Mutating an antibody Fv against RlpA

The target is the probable endolytic peptidoglycan transglycosylase RlpA from Sphingobacteriaceae.

Target sequence: MKYFLLLSFCLVFTQVKAQRSGPSNDPDNIEKTVLATYYHRKFEGRRTSSGVKYRAKQLTAAHRTLPMGTLITVTNPDNGKSVIVKVNDRGPFSKKLAIDLSESAAKQIGIYHKGIASVNLNYTLE

Starting Fv, numbered sequentially along each chain (H: marks heavy, L: light, and target residues have no prefix): VH: EVQLVESGGGLVQPGGSLRLSCAASGFTFSYGLIHWVRQAPGKGLEWVAGILTDKGNTYYADSVKGRFTISADTSKNTAYLQMNSLRAEDTAVYYCARELIFGRIYEFYWGQGTLVTVSS VL: DIQMTQSPSSLSASVGDRVTITCRASQDIKDDLAWYQQKPGKAPKLLISWADSLESGVPSRFSGSGSGTDFTLTISSLQPEDFATYYCQQYDDFTVTFGQGTKVEIK

Predicted structure:
């Protein structure tokens, strides 16, 4: 790493305090593996918790606690496909599920025929 | 355990009114649908009404539209069916049911039913 | 409302028989179809969802097939506990409607 001389003796500051660079050290950048599902088509046009209508063709999601408008990168680890969804609704209210995707988001990452899948979420808190 | 318990059934005269209740436990009404489904003696299942419990949207079978009102009180975890202008053909066991549908998951939980008899 | 027409209304069969029940929807419901078994004095029991997906604990002699408007429930070898009334139900919209039922009786 350094080398210092410096310093280190001196010098100075490569303590156990981790060097902060890039997204890997950002405390607001979250990565999780969770169970996901998606909306049934009959919910088309139903008003979401944010007040806008659910549209199966838009890339959106329901989440219990993330702020409305949060962008989440959702990756299916089985095939490596990803989609970015915008949180516009609350739920799912099953304790095992973390996110409900729109139908188009589920199709784009290849989980539509499975119904429930393990996915990776990546997002930044504000 | 998910449980639905109907109450409020009984004997009523034609043209009368009755209010059914459906008390839920083991889940909250914050997501999904509650339905009323009836079964006349010796007859099949007939869907009557449904409600999206988080938004309050309601749906009715043509046979009861204008006479029955479905509602839910999420603070009491209870759904209701107000039945007005009752007719002999409304005589049935009334089931409360909870529908869950998301992804490729479908669940439909039934209560035990409550009997409504409309007779002079 | 989406109308569900079930056939036959009743049938007589013996233990070991293959039983087939049909259900037709008045419009395309994709695979948004469930099958229920009901015994006298009891609430219906969900057997199959998504036209062909067996519920947990349902014996493998039950199977479902179809999509669109035409659906079939099959019991490959009828058992004594299978004498009951069977219903199809659509859930493609919020007005979840049922077929008229098929009573399976012992011959």
């Amino acid at each position: 790493m350094k080398y210092f001389l410096l310093l280190s003796f001196c010098l100075v500051f490569t303590q156990v305090k981790a060097q902060r660079s890039g997204p890997s050290n950002d405390p607001d950048n979250i990565e999780k593996t969770v169970l996901a599902t998606y909306y049934h088509r009959k919910f088309e046009g139903r008003r979401t918790s944010s007040g806008v209508k659910y549209r199966a063709k838009q890339l959106t999601a329901a989440h219990r606690t993330l702020p409305m408008g949060t962008l989440i990168t959702v990756t299916n680890p089985d095939n490596g496909k990803s989609v970015i969804v915008k949180v516009n609704d609350r739920g799912p209210f099953s304790k095992k599920l973390a996110i409900d995707l729109s139908e188009s988001a589920a199709k784009q990452i290849g989980i539509y025929h499975k119904g429930i899948a393990s996915v990776n979420l990546n997002y930044t808190l504000e | 355990e998910v449980q639905l318990v109907e109450s409020g059934g009984g004997l009523v005269q034609p043209g009368g009114s009755l209010r059914l209740s459906c008390a839920a436990s083991g889940f909250t009404f914050s997501y999904g649908l509650i339905h009323w489904v009836r079964q006349a003696p010796g007859k099949g299942l007939e869907w009557v009404a449904g409600i999206l419990t988080d938004k309050g949207n309601t749906y009715y079978a043509d046979s009861v539209k204008g006479r029955f009102t479905i509602s839910a009180d999420t603070s009491k975890n209870t759904a209701y069916l107000q039945m007005n202008s009752l007719r002999a053909e409304d005589t049935a066991v009334y089931y409360c049911a909870r529908e869950l549908i998301f992804g490729r998951i479908y669940e439909f939980y039934w209560g035990q039913g409550t009997l409504v008899t409309v007779s002079s | 409302d989406i109308q569900m027409t079930q056939s036959p209304s009743s049938l007589s069969a013996s233990v070991g028989d293959r039983v087939t029940i049909t259900c037709r929807a008045s419009q395309d419901i994709k695979d948004d179809l469930a099958w229920y078994q009901q015994k006298p004095g009891k609430a219906p029991k969900l057997l199959i969802s998504w036209a062909d997906s067996l519920e947990s604990g349902v014996p493998s002699r039950f199977s479902g097939s179809g999509s669109g408007t035409d659906f079939t429930l099959t019991i490959s070898s009828l058992q004594p506990e299978d004498f009951a009334t069977y219903y199809c139900q659509q859930y493609d919209d919020f007005t979840v409607t049922f077929g008229q039922g098929t009573k399976v009786e012992i011959k």

All structures here are computer models, and the binding outcomes are predictions drawn from them, not measurements.

The first mutant makes H:S30K and H:G103A in the starting Fv, which is the template, and the predicted effect is strongly negative. In the template, H:S30 in CDR-H1 only grazes F93, while the backbone of H:G103 in CDR-H3 hydrogen-bonds to T37 and to the backbone of Y38. The mutant has no reliable pose, so its contacts cannot be read. Even a methyl group may crowd so close an approach to a target strand, though the lysine could also be responsible.

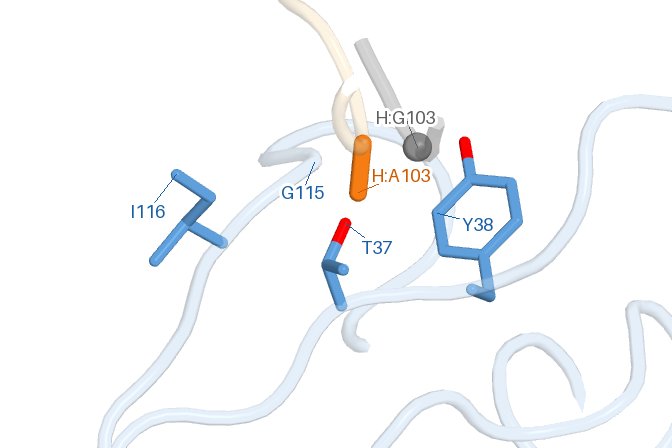
H:G103A on the template's pose near T37, Y38, G115 and I116, with the old side chain in gray, the new one in orange and target residues in blue. In every panel, a dashed line is a polar contact in that particular model; the text follows the consensus of the predictions, so the two can differ.

Pairing H:G103V with L:D32A also has a large negative predicted effect. L:D32 in CDR-L1 hydrogen-bonds to H40 and forms a salt bridge with R41, and alanine can do neither. Valine adds branched bulk beside the strand. Either change could explain why the model finds no convincing complex.

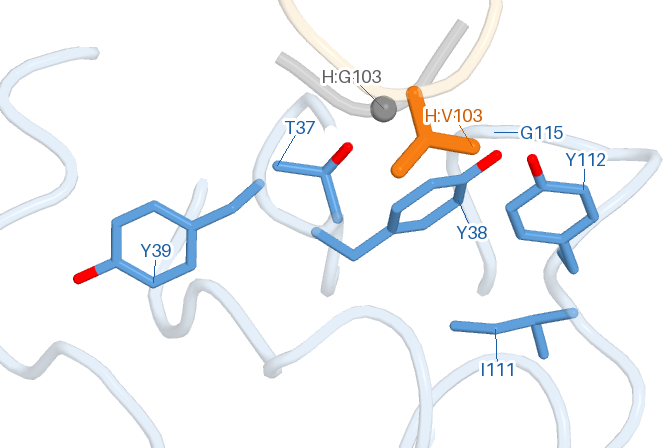
H:G103V on the template's pose, with T37, Y38, Y39 and Y112.

For H:L52S with H:D54G, the predicted effect is sharply negative. Both CDR-H2 residues engage R46 in the template, the leucine by packing and the aspartate through a salt bridge. The pose becomes uncertain, plausibly because the smaller side chains give up nonpolar surface and complementary charge together.

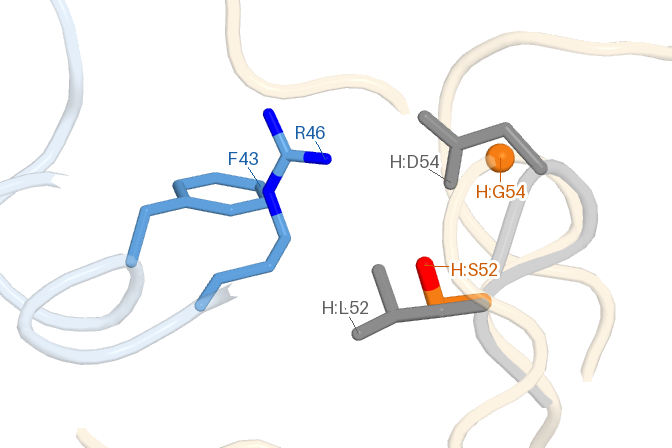
H:L52S and H:D54G on the template's pose, beside F43 and R46.

H:F102P and L:D92Y together give a strongly negative predicted effect. H:F102 lies against T37 and L97, and L:D92 in CDR-L3 forms a salt bridge with R41. Tyrosine removes that charge, while proline removes the ring and constrains the backbone next to H:G103. With no dependable pose, their contributions cannot be separated.

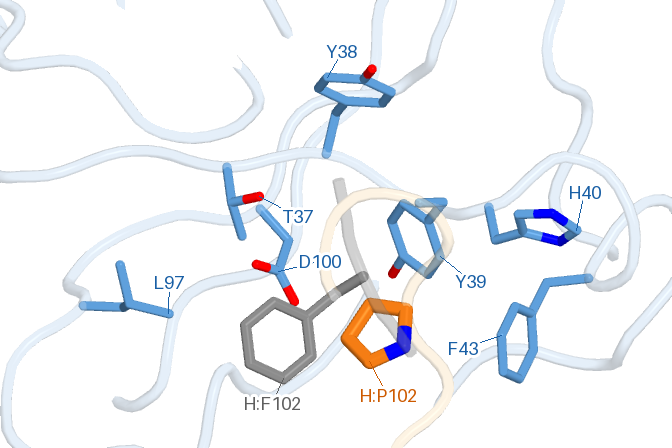
H:F102P on the template's pose, with T37, Y38, F43 and L97.

The next mutant carries H:L52R and H:G103S, and its predicted effect is heavily negative. Arginine puts a positive charge where leucine rests against R46, which could cause repulsion. Serine, although small, still adds a side chain where the loop meets T37 and Y38. The placement of the Fv is left unresolved.

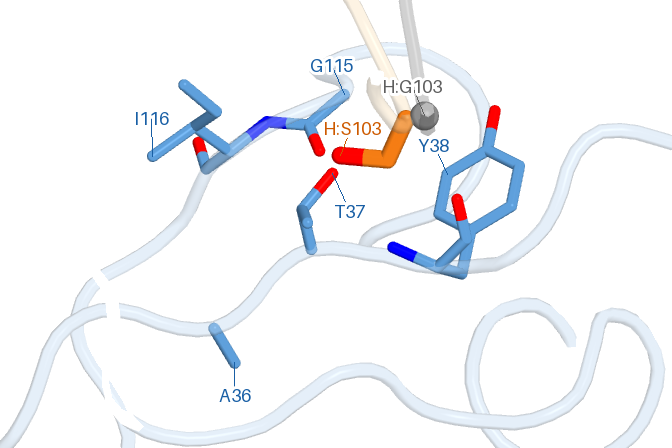
H:G103S on the template's pose, near T37, Y38, G115 and I116.

With H:G103R and L:D93N, the predicted effect is again strongly negative, and no trustworthy pose emerges. The template's L:D93 makes a backbone hydrogen bond to K42, which asparagine could in principle keep. A long arginine in place of glycine is the likelier disruption, though losing an acid near this basic patch may matter too.

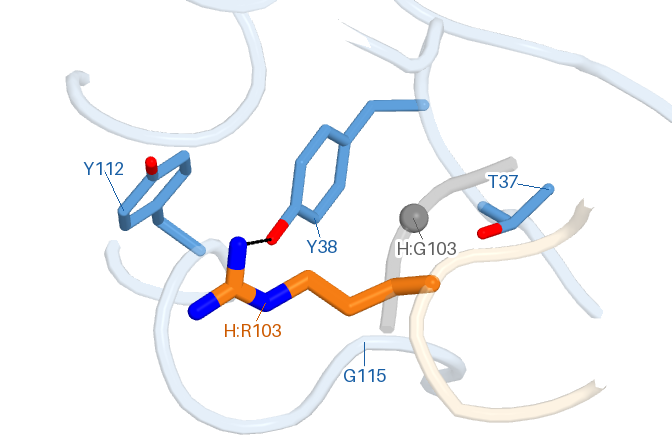
H:G103R with T37, Y38, Y112 and G115.

A large negative predicted effect follows from H:L33Q with H:E99F. H:L33 in CDR-H1 only brushes F43, but H:E99 in CDR-H3 forms a salt bridge with K42. The mutant cannot be placed with confidence, perhaps because phenylalanine takes away the lysine's charged partner and puts bulk in its place.

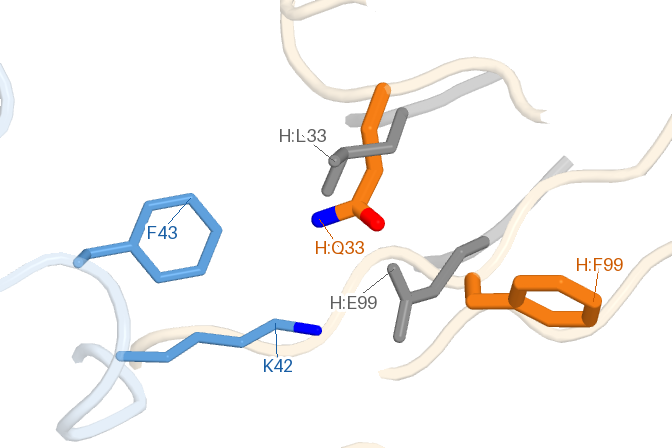
H:E99F and H:L33Q on the template's pose, beside K42 and F43.

Combining H:I101V and H:R104I in CDR-H3 has a negative predicted effect. H:I101 packs against H40, K42 and F43, whereas the shorter valine reaches only H40. H:I104 keeps the arginine's contact with G115 and adds K114. Elsewhere, H:T28 gains packing and a hydrogen bond at F93, and H:Y31 meets P92. However, H:F102 leaves L97, and the backbone hydrogen bonds from H:G103 to T37 and from L:Y91 to K42 disappear. The Fv seems to shift at the expense of its central contacts, and the template stays unchanged.

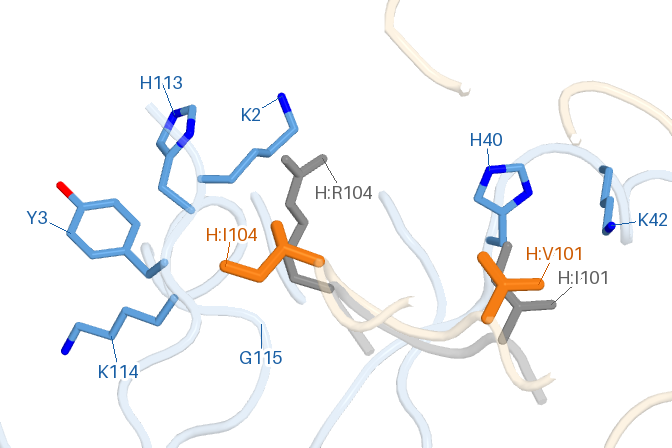
H:R104I and H:I101V with H40, K42, K114 and G115.

When H:E99M is combined with L:K30Y, the predicted effect is strongly negative. L:K30 in CDR-L1 lies against R41, so tyrosine might be expected to relieve a repulsion. Methionine, however, cannot replace the salt bridge from H:E99 to K42. As with H:E99F, no credible pose remains, suggesting that the acid matters.

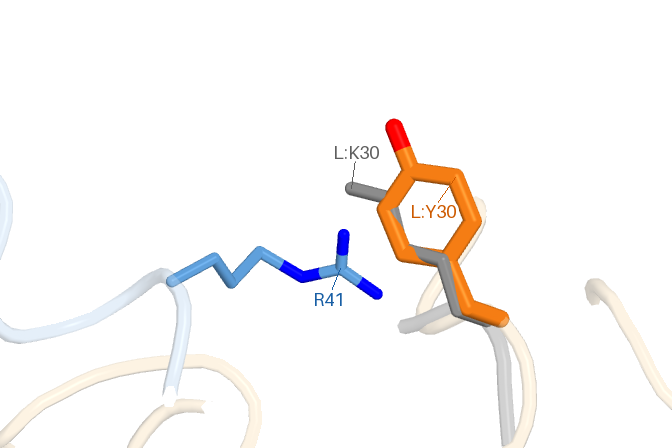
L:K30Y on the template's pose, next to R41.

The predicted effect of H:I101P with L:Y91E is severely negative. Proline may distort CDR-H3 where isoleucine meets H40, K42 and F43. L:Y91 bonds to K42 through its backbone, and exchanging its ring for a charge could unsettle the loop that presents that backbone. The model offers no firm pose to test either idea.

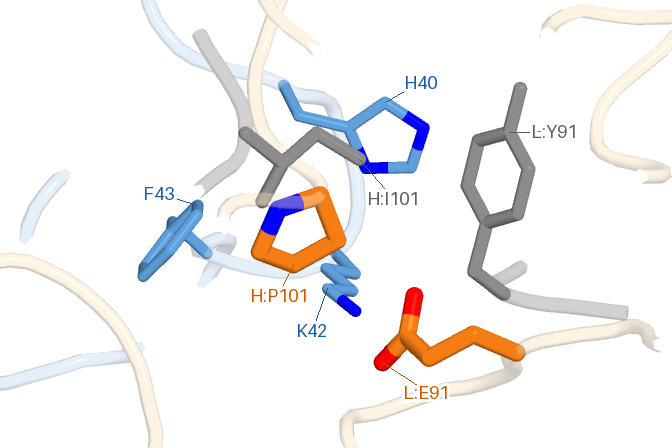
H:I101P and L:Y91E on the template's pose, with H40, K42 and F43.

H:G103I with L:V96Q yields a large negative predicted effect and no well-defined complex. L:V96 in CDR-L3 has only a glancing contact with K42. Isoleucine, like the other replacements for H:G103, probably obstructs the backbone's approach to T37 and Y38.

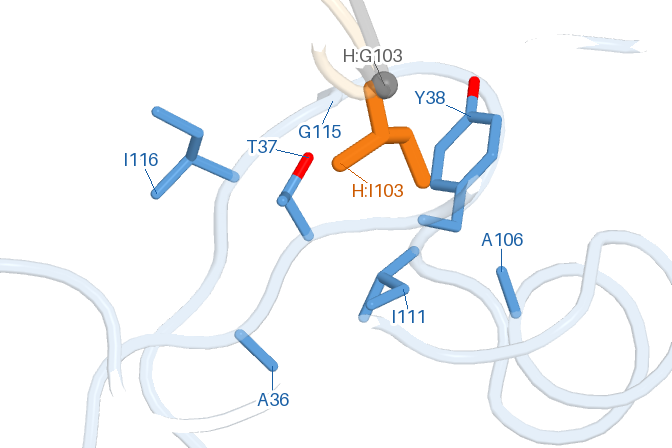
H:G103I on the template's pose, near T37, Y38, I111 and I116.

For H:I105R with L:D93N, the predicted effect is strongly negative. H:I105 in CDR-H3 makes a nonpolar contact with I116, for which a charged arginine seems poorly suited. But this is also the second mutant with L:D93N to lack a reliable pose, so the asparagine remains a suspect.

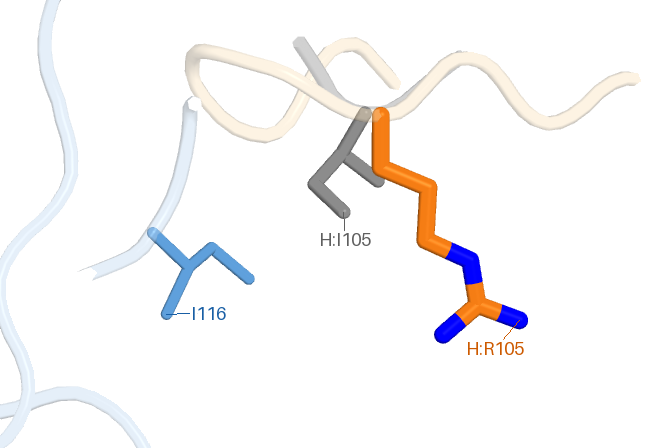
H:I105R on the template's pose, beside I116.

Introducing H:I101M and H:G103S has a heavily negative predicted effect, leaving the pose undetermined. Methionine stays hydrophobic but offers H40, K42 and F43 a different shape. Every replacement of H:G103 has now fared similarly despite different partners, which points to a need for glycine even though no mutant changes it alone.

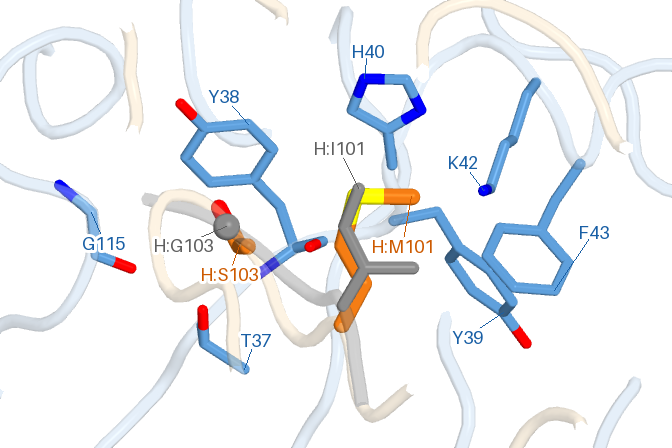
H:G103S and H:I101M on the template's pose, with T37, Y38, H40, K42 and F43.

With H:K55R and H:F102L, the predicted effect is positive. In CDR-H2, H:K55 packs against T48 and hydrogen-bonds to its backbone, while the arginine instead forms a salt bridge with D89. H:L102 keeps the contacts with T37 and L97 and adds I116, suggesting that a branched aliphatic side chain fits this patch well. H:Y31 also gains packing with P92 and a hydrogen bond to D100.

There are apparent costs: H:R104 leaves G115 and nears the like-charged R41, and H:I101 loses K42 and F43. The H:I101V mutant lost those same isoleucine contacts, so their loss does not by itself decide an outcome. Neither mutation can take sole credit, and both enter the new template.

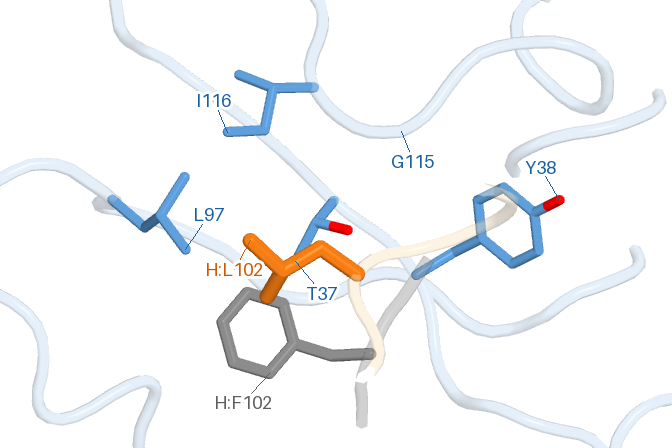
H:F102L with T37, Y38, L97, G115 and I116.

On this template, H:N57Y and L:D92Y have a positive predicted effect. H:N57 in CDR-H2 has no stable target contact, and the tyrosine just reaches R47. L:D92 by now only skims R41 and K42, so there is no salt bridge to sacrifice. L:Y92 packs against R41, as aromatic rings often do with arginine, although the backbone hydrogen bond from L:D93 to K42 is lost. The earlier result for L:D92Y may therefore reflect its proline partner or the different template. Both tyrosines are carried forward.

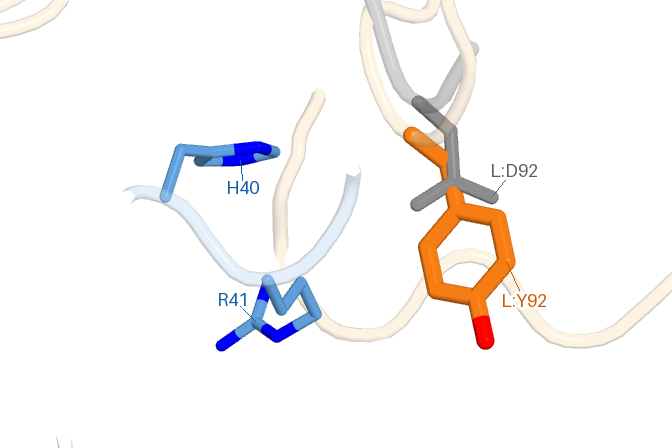
L:D92Y beside H40 and R41.

The predicted effect of H:I105H with L:Y92W is negative. H:I105 rests on G115 in this template, and the more polar histidine scarcely touches it. Tryptophan keeps the packing against R41, and L:D93 regains its bond to K42. Weaker packing at H:105 is a plausible cause, consistent with the H:I105R mutant, but the larger ring at L:92 may contribute. Neither mutation is kept.

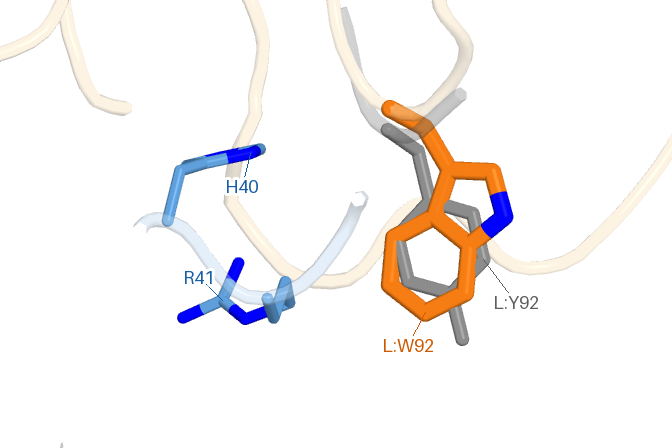
L:Y92W beside H40 and R41.

For H:F29L and H:L33I, both in CDR-H1, the predicted effect is positive. Neither residue at H:29 has a lasting target contact, and both residues at H:33 only graze K42, so direct contacts do not explain the gain. The loops may settle differently, since H:Y31 gains packing with L97 and H:I105 with I116, while H:S30 loses a hydrogen bond to the F93 backbone. Both mutations are kept.

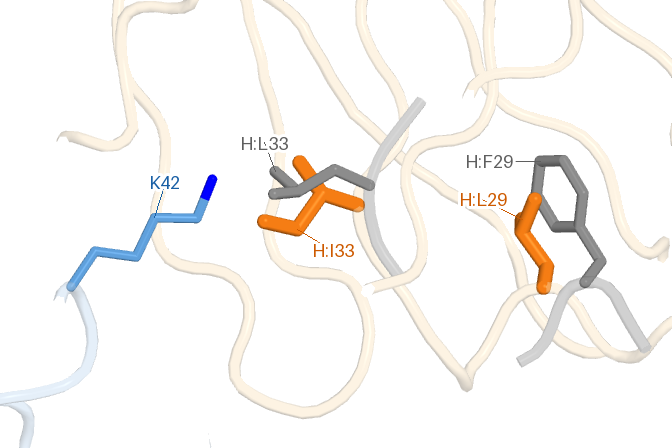
H:L33I and H:F29L, shown with K42.

The best design thus carries H:F29L, H:L33I, H:K55R, H:N57Y, H:F102L and L:D92Y. Its modeled interface is confident, and the predicted effect relative to the start is strongly positive.

Final Fv: VH: EVQLVESGGGLVQPGGSLRLSCAASGFTLSYGIIHWVRQAPGKGLEWVAGILTDRGYTYYADSVKGRFTISADTSKNTAYLQMNSLRAEDTAVYYCARELILGRIYEFYWGQGTLVTVSS VL: DIQMTQSPSSLSASVGDRVTITCRASQDIKDDLAWYQQKPGKAPKLLISWADSLESGVPSRFSGSGSGTDFTLTISSLQPEDFATYYCQQYYDFTVTFGQGTKVEIK

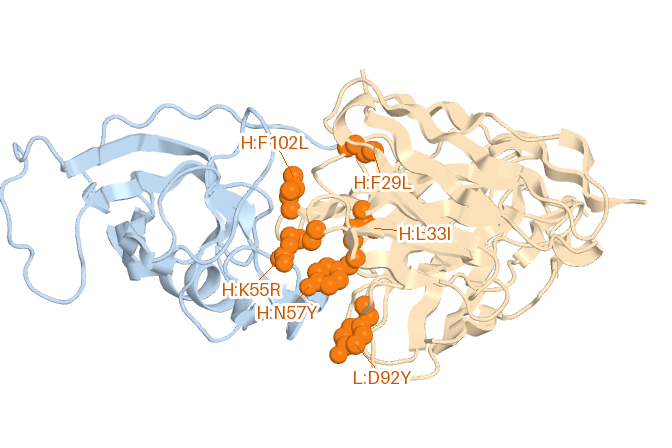
The whole final complex, with the target in pale blue, the binder in pale orange and side chains that differ from the start as orange spheres.

Bearing in mind that every mutation was tested in a pair, the predictions favor a CDR-H3 that brings its backbone against T37 and Y38, with glycine at H:103. Around it they favor aliphatic side chains: H:I101 against H40, H:L102 against T37, L97 and I116, and H:I105 against G115 and I116.

At H40, R41 and K42, the favored design mixes acids with aromatic rings. H:E99 pairs with K42, and L:D31 and L:D32 with R41, while L:W50 packs against H40, L:Y92 against R41, and L:F94 against K42, F43 and R46. Another ring, H:Y31, covers P92, F93, S94 and L97. The CDR-H2 contacts seem more adaptable: in the final model, H:R55 hydrogen-bonds to the backbone of R47 and T48, H:Y59 engages R46, and H:L52 and H:D54 lie against F43 and F93, respectively.

The predictions argue against any side chain at H:103, proline at H:101 or H:102, and polar or charged replacements at H:105. They also disfavor removing the acid at H:99 or L:32, or shrinking H:L52 and H:D54 together.